# Binding a strand and its flanking loops on acetolactate synthase

The site on acetolactate synthase from Pontibaca methylaminivorans posed a mixed chemical problem. Aromatic side chains lay among charged ones on a set of strands, flanked by loops rich in glycine, alanine and proline. A binder had to cover nonpolar surface while also finding partners for the charges and exposed backbone.

Target sequence: MASGPYAVPSGQPVELHEVLTDDAPGELWLRFRFIAPEMGAADAEDSAADTAFLCKEVALPYMAAYGLDPARIVISFSEIETPFGEPASGIAQLFESFLPQSSDCIWEGL

Starting design, a 74-residue minibinder: MKIIKEKNIIRIYYDAKNYFVSFVIELFPKSPTDKPYVAAWITEKKSGKRLAFDGYLTKKEIKEFIKKTIEEVN

Modelled complex:
């Protein structure tokens, strides 16, 4: 059984694979990309709740530590490593977008 | 298929027999690029398993992506 360094609400293992500073929109978006090898077996709503937890516990501290002021935070799970921006057929993935406000992450519900 | 157009955002919802599909296309007036932001979610109704994509695609690529996605869920 694999487990990551983060204790997310669902208990599934997650591991931060990379952080992207994305300014393609003309504003800063931070993307926290996690590998979650058991997400295919997890309930998607539980995984979405895990992303909200990670936004507050990982993304907000990261912003503060590096002096970043993003307009949007995207937390993503993929069951295996995939390149950003390339469609990956048959690989379980999800992501959620948040607005950072003070010490909270406001879910955008896309 | 349901399409909702707001100022800089287009939302597309497709309710197939076995899948829910959702697309968001977001335009950025302050960024002079021909690659709008695209996000997509595909949820299998029986299992709740989700596939997702987001990235930056040209308008032509978006049309092809939506077409292929709808074909795959039918």
């Amino acid at each position: 059984m694999a487990s990551g360094p983060y204790a997310v609400p669902s208990g599934q293992p997650v591991e931060l694979h990379e952080v992207l500073t994305d300014d393609a929109p003309g504003e800063l978006w931070l993307r926290f990309r996690f590998i979650a090898p058991e997400m295919g077996a997890a309930d998607a709503e539980d995984s979405a709740a895990d992303t909200a937890f990670l936004c507050k516990e990982v993304a907000l501290p990261y912003m503060a530590a590096y002096g970043l002021d993003p307009a949007r935070i995207v937390i993503s799970f993929s069951e295996i490593e995939t390149p950003f921006g390339e469609p990956a057929s048959g690989i379980a993935q999800l992501f959620e977008s948040f607005l950072p406000q003070s010490s909270d992450c406001i879910w955008e519900g896309l | 298929m349901k399409i909702i157009k707001e100022k800089n955002i287009i939302r597309i919802y497709y309710d197939a027999k076995n899948y829910f599909v959702s697309f968001v296309i977001e335009l950025f007036p302050k960024s002079p690029t021909d690659k709008p932001y695209v996000a997509a979610w595909i949820t299998e109704k029986k299992s709740g398993k989700r596939l997702a994509f987001d990235g930056y695609l040209t308008k032509k690529e978006i049309k092809e992506f939506i077409k292929k996605t709808i074909e795959e869920v039918n």

All structures and binding effects described here came from model predictions and are not experimental results. Each candidate was made from, and compared with, the best design up to that point, called the parent sequence.

## The binder's sheet and the loop before strand 4

With W41L, predicted affinity fell. The binder's W41, on strand 4, had packed against target F95 and L110 and hydrogen-bonded to the F95 backbone. Leucine is smaller and has no side-chain donor, which may explain why the candidate could not be placed reliably on the target.

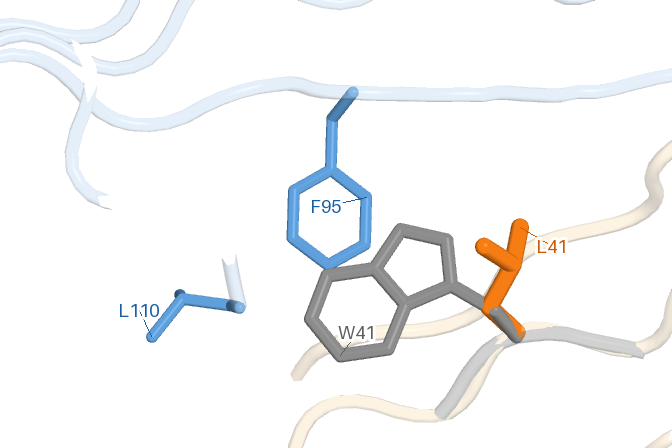
W41L laid onto the parent's pose, with the old side chain in gray, the new one in orange and target F95 and L110 in blue. These views use one predicted model apiece and draw its polar contacts as dashes; the discussion ignores those that don't recur across predictions.

F28V also weakened the modelled interaction. From a binder loop, F28 had rested against target P25 and W29, rings that suit an aromatic partner. Valine gave no dependable pose, perhaps because it could not span them.

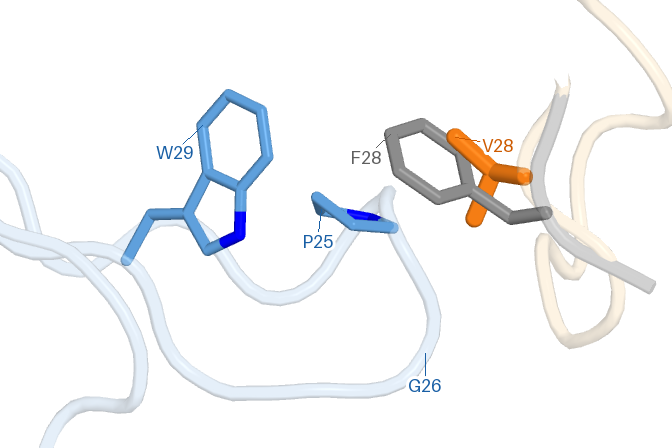
F28V overlaid on the parent's pose, beside target P25, G26 and W29.

Predicted affinity rose with A52G. On binder strand 5, alanine had touched target Q93, L94 and F95, whereas glycine formed a backbone hydrogen bond with Q93, taking over from binder R50. Binder K49 also reached the backbone of target G40, although binder E26 lost its salt bridge to target R72 and binder A39 left target F95. Removing the methyl group probably let the strands fit together more closely. This candidate became the parent sequence.

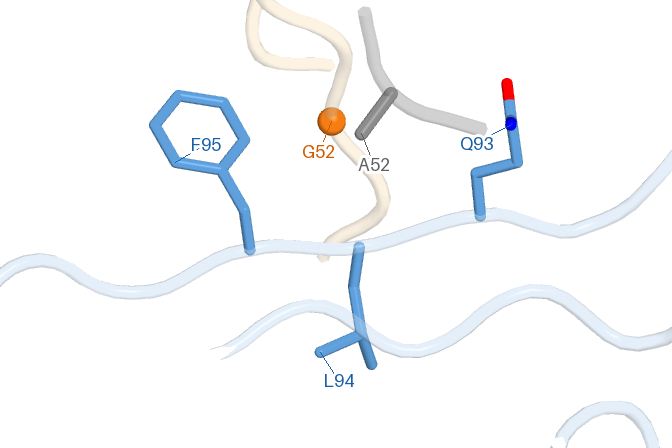
A52G with target Q93, L94 and F95.

## Strand 5 and its neighbors

K30E+F53L made the modelled interaction much weaker and left the binding pose uncertain. The binder's loop residue K30 had only grazed target G26, while its F53 had lain along the target loop of G85, E86 and P87. Losing that ring was a plausible cause, but so was adding negative charge near an acidic target loop, and the pair could not be separated.

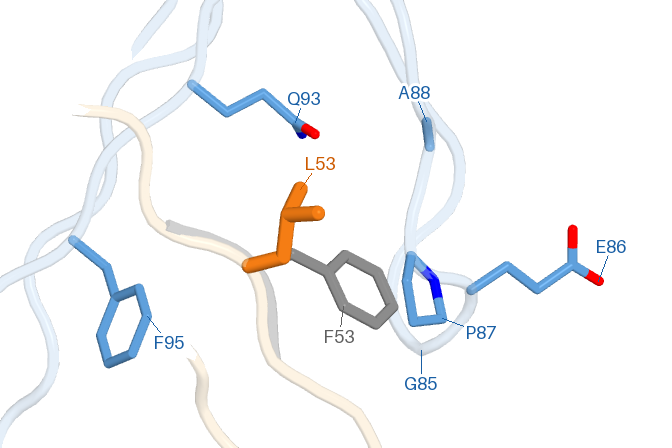
F53L with target G85, E86, P87, A88, Q93 and F95.

D54M lowered predicted affinity. The binder's aspartate had formed a salt bridge with target R31 and touched F95. Methionine kept the F95 contact and added target V74, while binder E26 and A39 regained their earlier partners. The extra contacts apparently did not compensate for leaving the arginine without its countercharge.

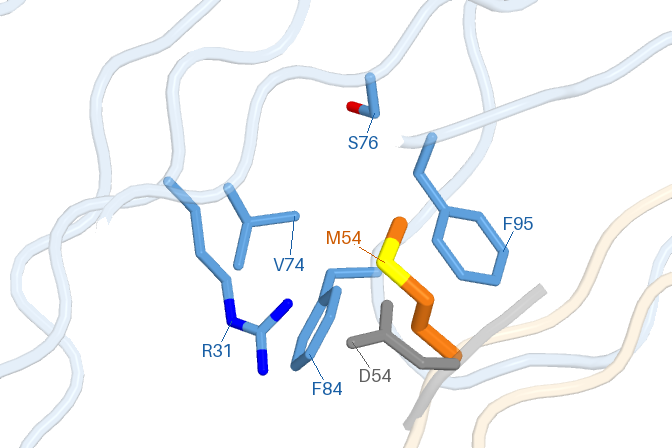
D54M among target R31, V74, S76, F84 and F95.

The modelled interaction got weaker with Y37E. Glutamate on binder strand 4 still packed against target W29, as tyrosine had, but a charged chain was probably a poorer cover for an indole. Elsewhere, the backbone bond to target Q93 moved from binder G52 back to R50. The binder regained its salt bridge to target R72 but lost its bonds to target G40 and E96.

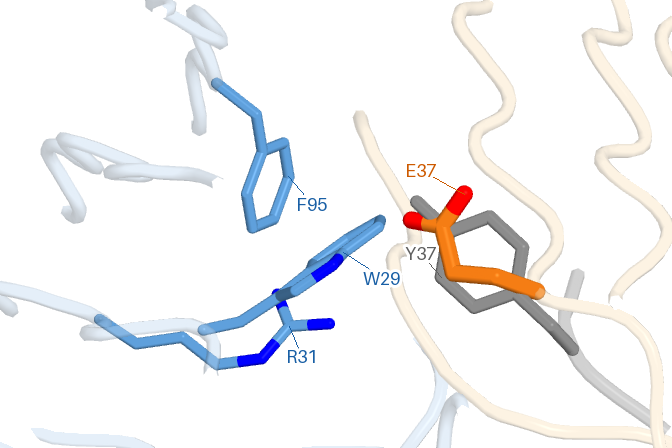
Y37E beside target W29, R31 and F95.

## Around target F95 and W29

Predicted affinity fell sharply with W41V. In this parent sequence, the binder's tryptophan had contacted target F95, E96 and L110; with valine, no convincing pose emerged. Together with the leucine result, this suggested that the patch needed a broad side chain, and that being hydrophobic was not enough.

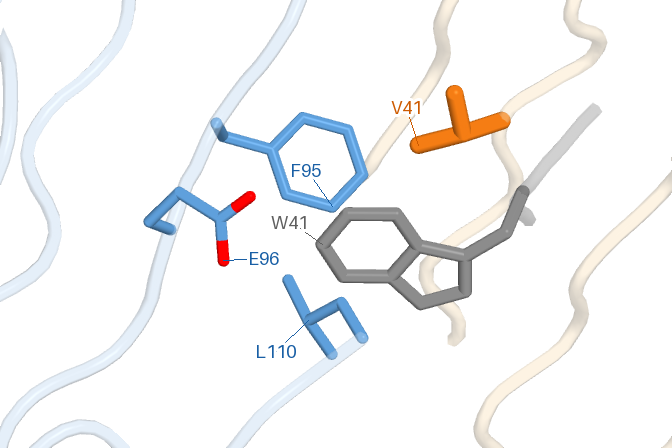
W41V with target F95, E96 and L110.

F28Y+D54S greatly weakened the modelled interaction. The pair added a hydroxyl to the binder ring lying against target P25 and W29, and removed the charge that had paired with target R31. No trustworthy pose remained, and either replacement, or both, could have been responsible.

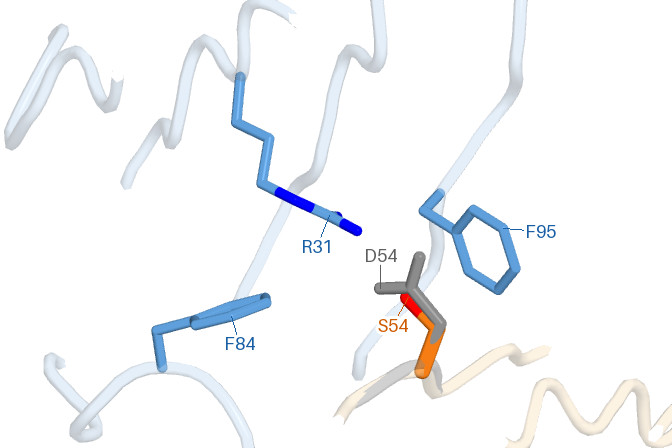
D54S superimposed on the parent's pose, near target R31, F84 and F95.

With F28L, predicted affinity fell. Leucine retained the contacts with target P25 and W29, and the binder gained salt bridges to target E27 and R72, although its bonds to target G40 and E96 disappeared. As with valine, an aliphatic group seemed to fit these rings less well than phenylalanine.

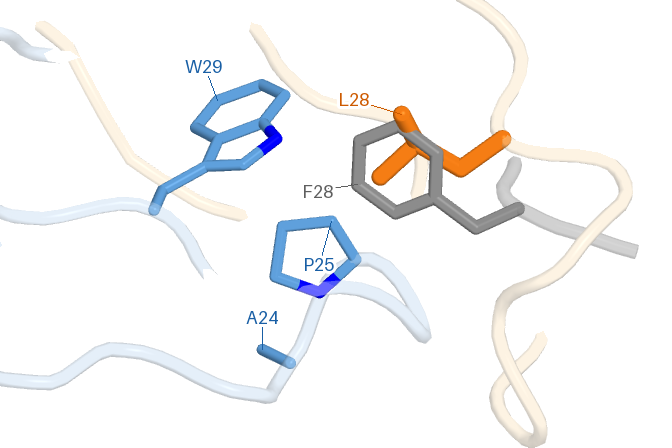
F28L against target A24, P25 and W29.

## Facing the target's loops

K30N+F53W made the modelled interaction much stronger. Binder N30 was as marginal to target G26 as lysine had been, and W53 covered the same target residues as phenylalanine: G85, E86 and P87. Binder G52 gained a backbone hydrogen bond with target L94. The larger ring may have seated strand 5 better, but neither replacement was tested alone. Both were carried into the new parent sequence.

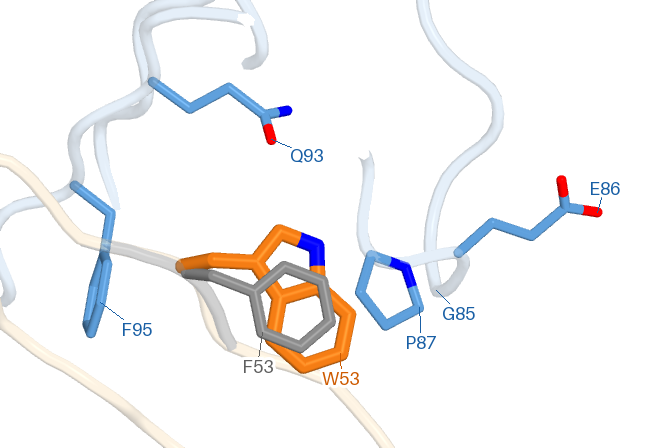
F53W with target G85, E86, P87, Q93 and F95.

K49E brought a large fall in predicted affinity. The binder's lysine had hydrogen-bonded to the backbone of target M39, G40 and A42, where a short helix gives way to a loop. Carbonyl oxygens welcome an ammonium group and repel a carboxylate, which probably explained why the glutamate candidate had no reliable pose.

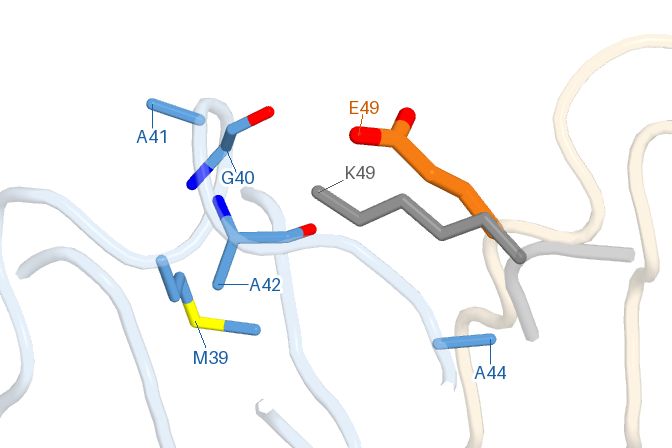
K49E laid onto the parent's pose, near target M39, G40, A41, A42 and A44.

P32T raised predicted affinity. In the binder loop, proline had simply packed against target D23 and A24. Threonine kept the D23 contact, hydrogen-bonded to that residue's backbone and formed a backbone-to-backbone bond with A24. It offers a hydroxyl and an amide hydrogen, both absent from proline, and these likely suited the exposed target backbone. The parent sequence now included T32.

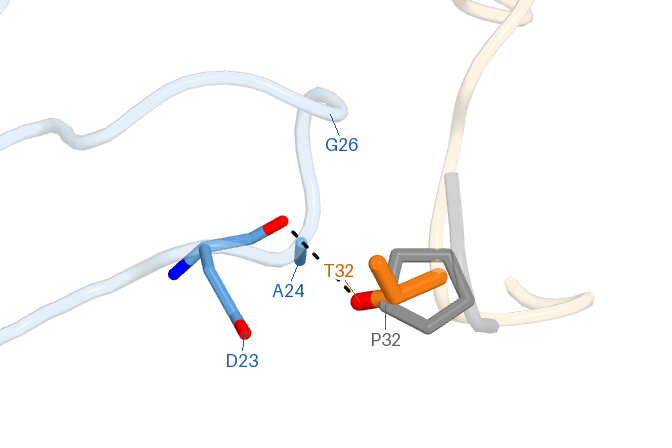
P32T beside target D23, A24 and G26.

S31A+R50K left predicted affinity about the same. Binder S31 had hydrogen-bonded to the backbone of target A24, while binder R50 had formed a salt bridge with target E96 and a hydrogen bond to the L110 backbone. Alanine and lysine made only glancing contacts, so those bonds appeared dispensable. Neither replacement was kept.

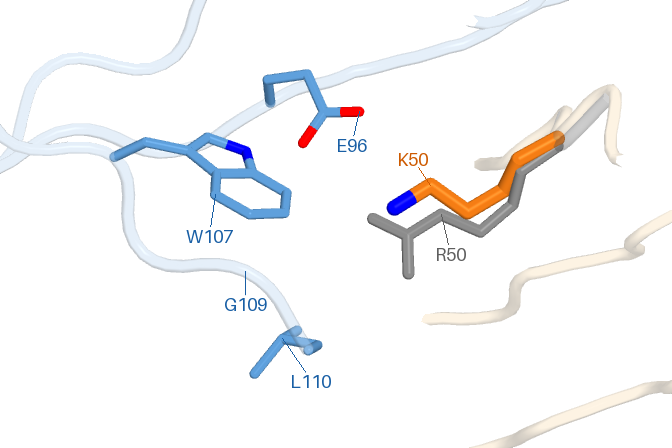
R50K with target E96, W107, G109 and L110.

## Across the sheet and out to the helix

The modelled interaction became far weaker with Y37T. Threonine scarcely reached target W29, which tyrosine had packed against. Binder T32 also lost its hold on target D23, and binder E72 left target S89, although binder Y56 gained a hydrogen bond to target R31. Both replacements at position 37 thus pointed to a preference for a large ring.

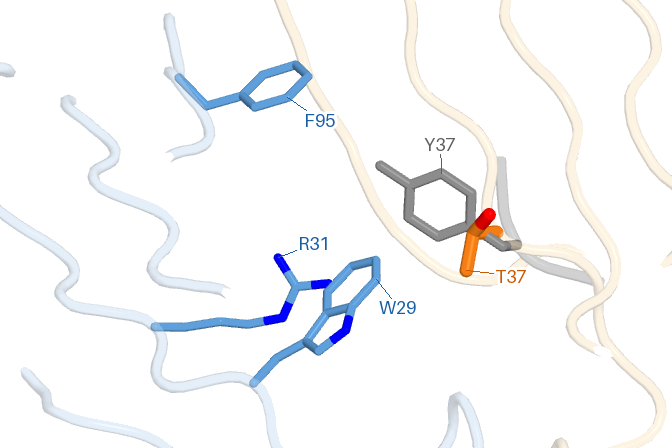
Y37T near target W29, R31 and F95.

Predicted affinity dropped steeply with G52L. Leucine preserved the backbone bonds to target Q93 and L94 and added packing against L94 and F95. However, binder W41 lost contact with target F95, and binder K49 lost its bonds to target M39 and A42. A side chain here seemed to crowd its neighbors out of position, consistent with the earlier advantage of glycine over alanine.

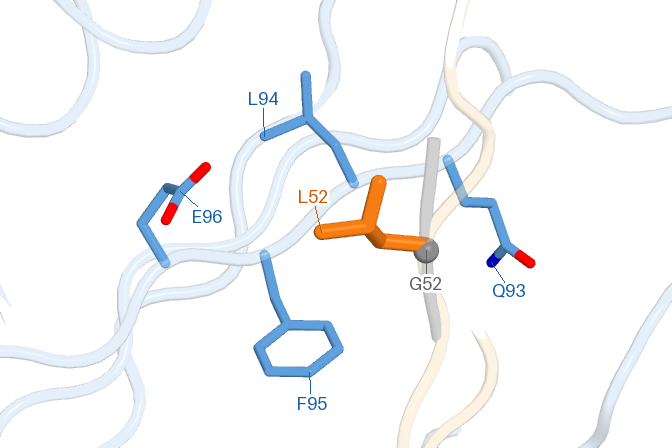
G52L against target Q93, L94, F95 and E96.

F65W made little difference to the modelled interaction. On the binder's helix, either ring packed against target P87, so the larger one apparently found nothing more to cover. The parent sequence kept phenylalanine.

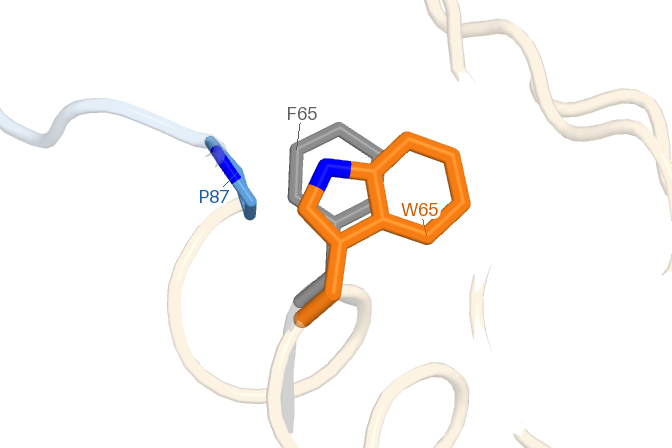
F65W beside target P87.

With R50T, predicted affinity was essentially unchanged. Threonine gave up the arginine's bonds to target E96 and L110 and merely brushed L94. This single replacement supported the idea that those bonds contributed little, perhaps because water could satisfy the same groups. Arginine stayed.

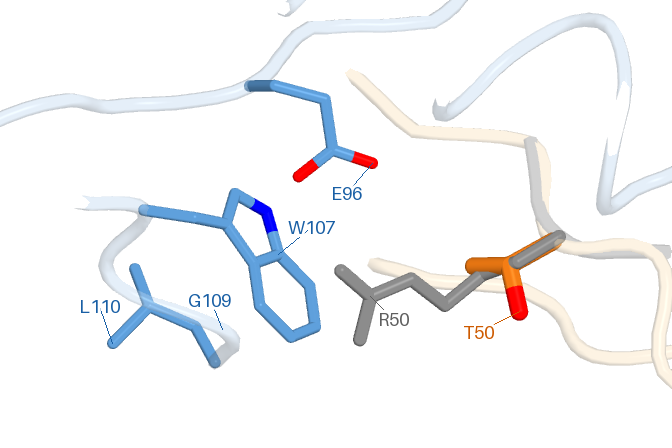
R50T with target E96, W107, G109 and L110.

Y56R weakened the modelled interaction greatly. On binder strand 5, tyrosine had hydrogen-bonded to target D22 and packed against D22, A24, P25 and F84. Arginine retained only A24 and P25, and binder T32 lost its contacts with target D23. Despite its positive charge, arginine did not pair with D22; the site seemed better suited to a ring with a polar tip.

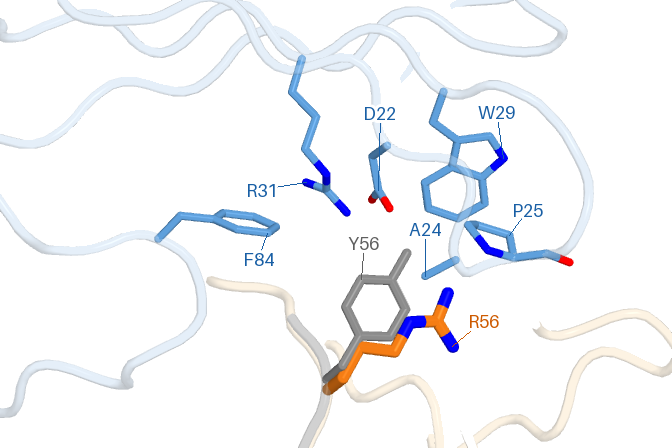
Y56R among target D22, A24, P25, W29, R31 and F84.

## What this target wants from a binder

The best design carried K30N, P32T, A52G and F53W. Its interface was modelled with confidence, and its predicted affinity was far higher than that of the starting design.

Final sequence: MKIIKEKNIIRIYYDAKNYFVSFVIELFPNSTTDKPYVAAWITEKKSGKRLGWDGYLTKKEIKEFIKKTIEEVN

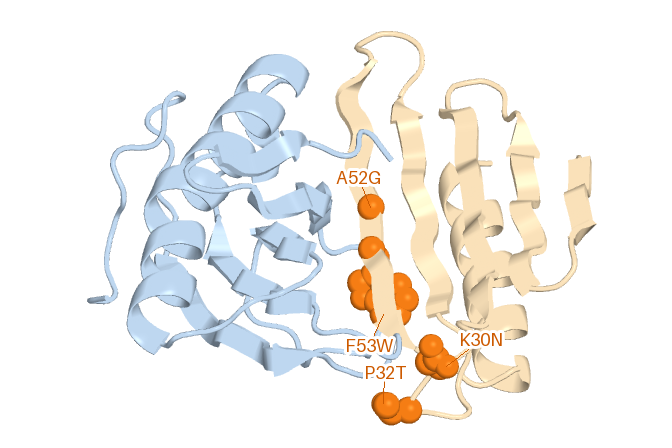
The final complex, with the target in pale blue, the binder in pale orange and side chains that differ from the start as orange spheres.

The predictions favored aromatic cover: binder F28 and Y37 on target W29, binder W41 on target F95 and L110, and binder Y56 between target D22, P25 and F84. They also favored binder W53 along the target's G85 to P87 loop, though only in combination with N30.

Among those rings, they favored glycine at binder position 52 for backbone pairing with target Q93 and L94, lysine at 49 for the backbone around target G40, aspartate at 54 for target R31, and threonine at 32 for the backbone of target D23 and A24. Binder positions 31, 50 and 65 tolerated the replacements tried. The changes to avoid, by these predictions, were trading the interface rings for aliphatic, small polar or charged side chains, adding bulk at 52, reversing the charge at 49 and removing it at 54.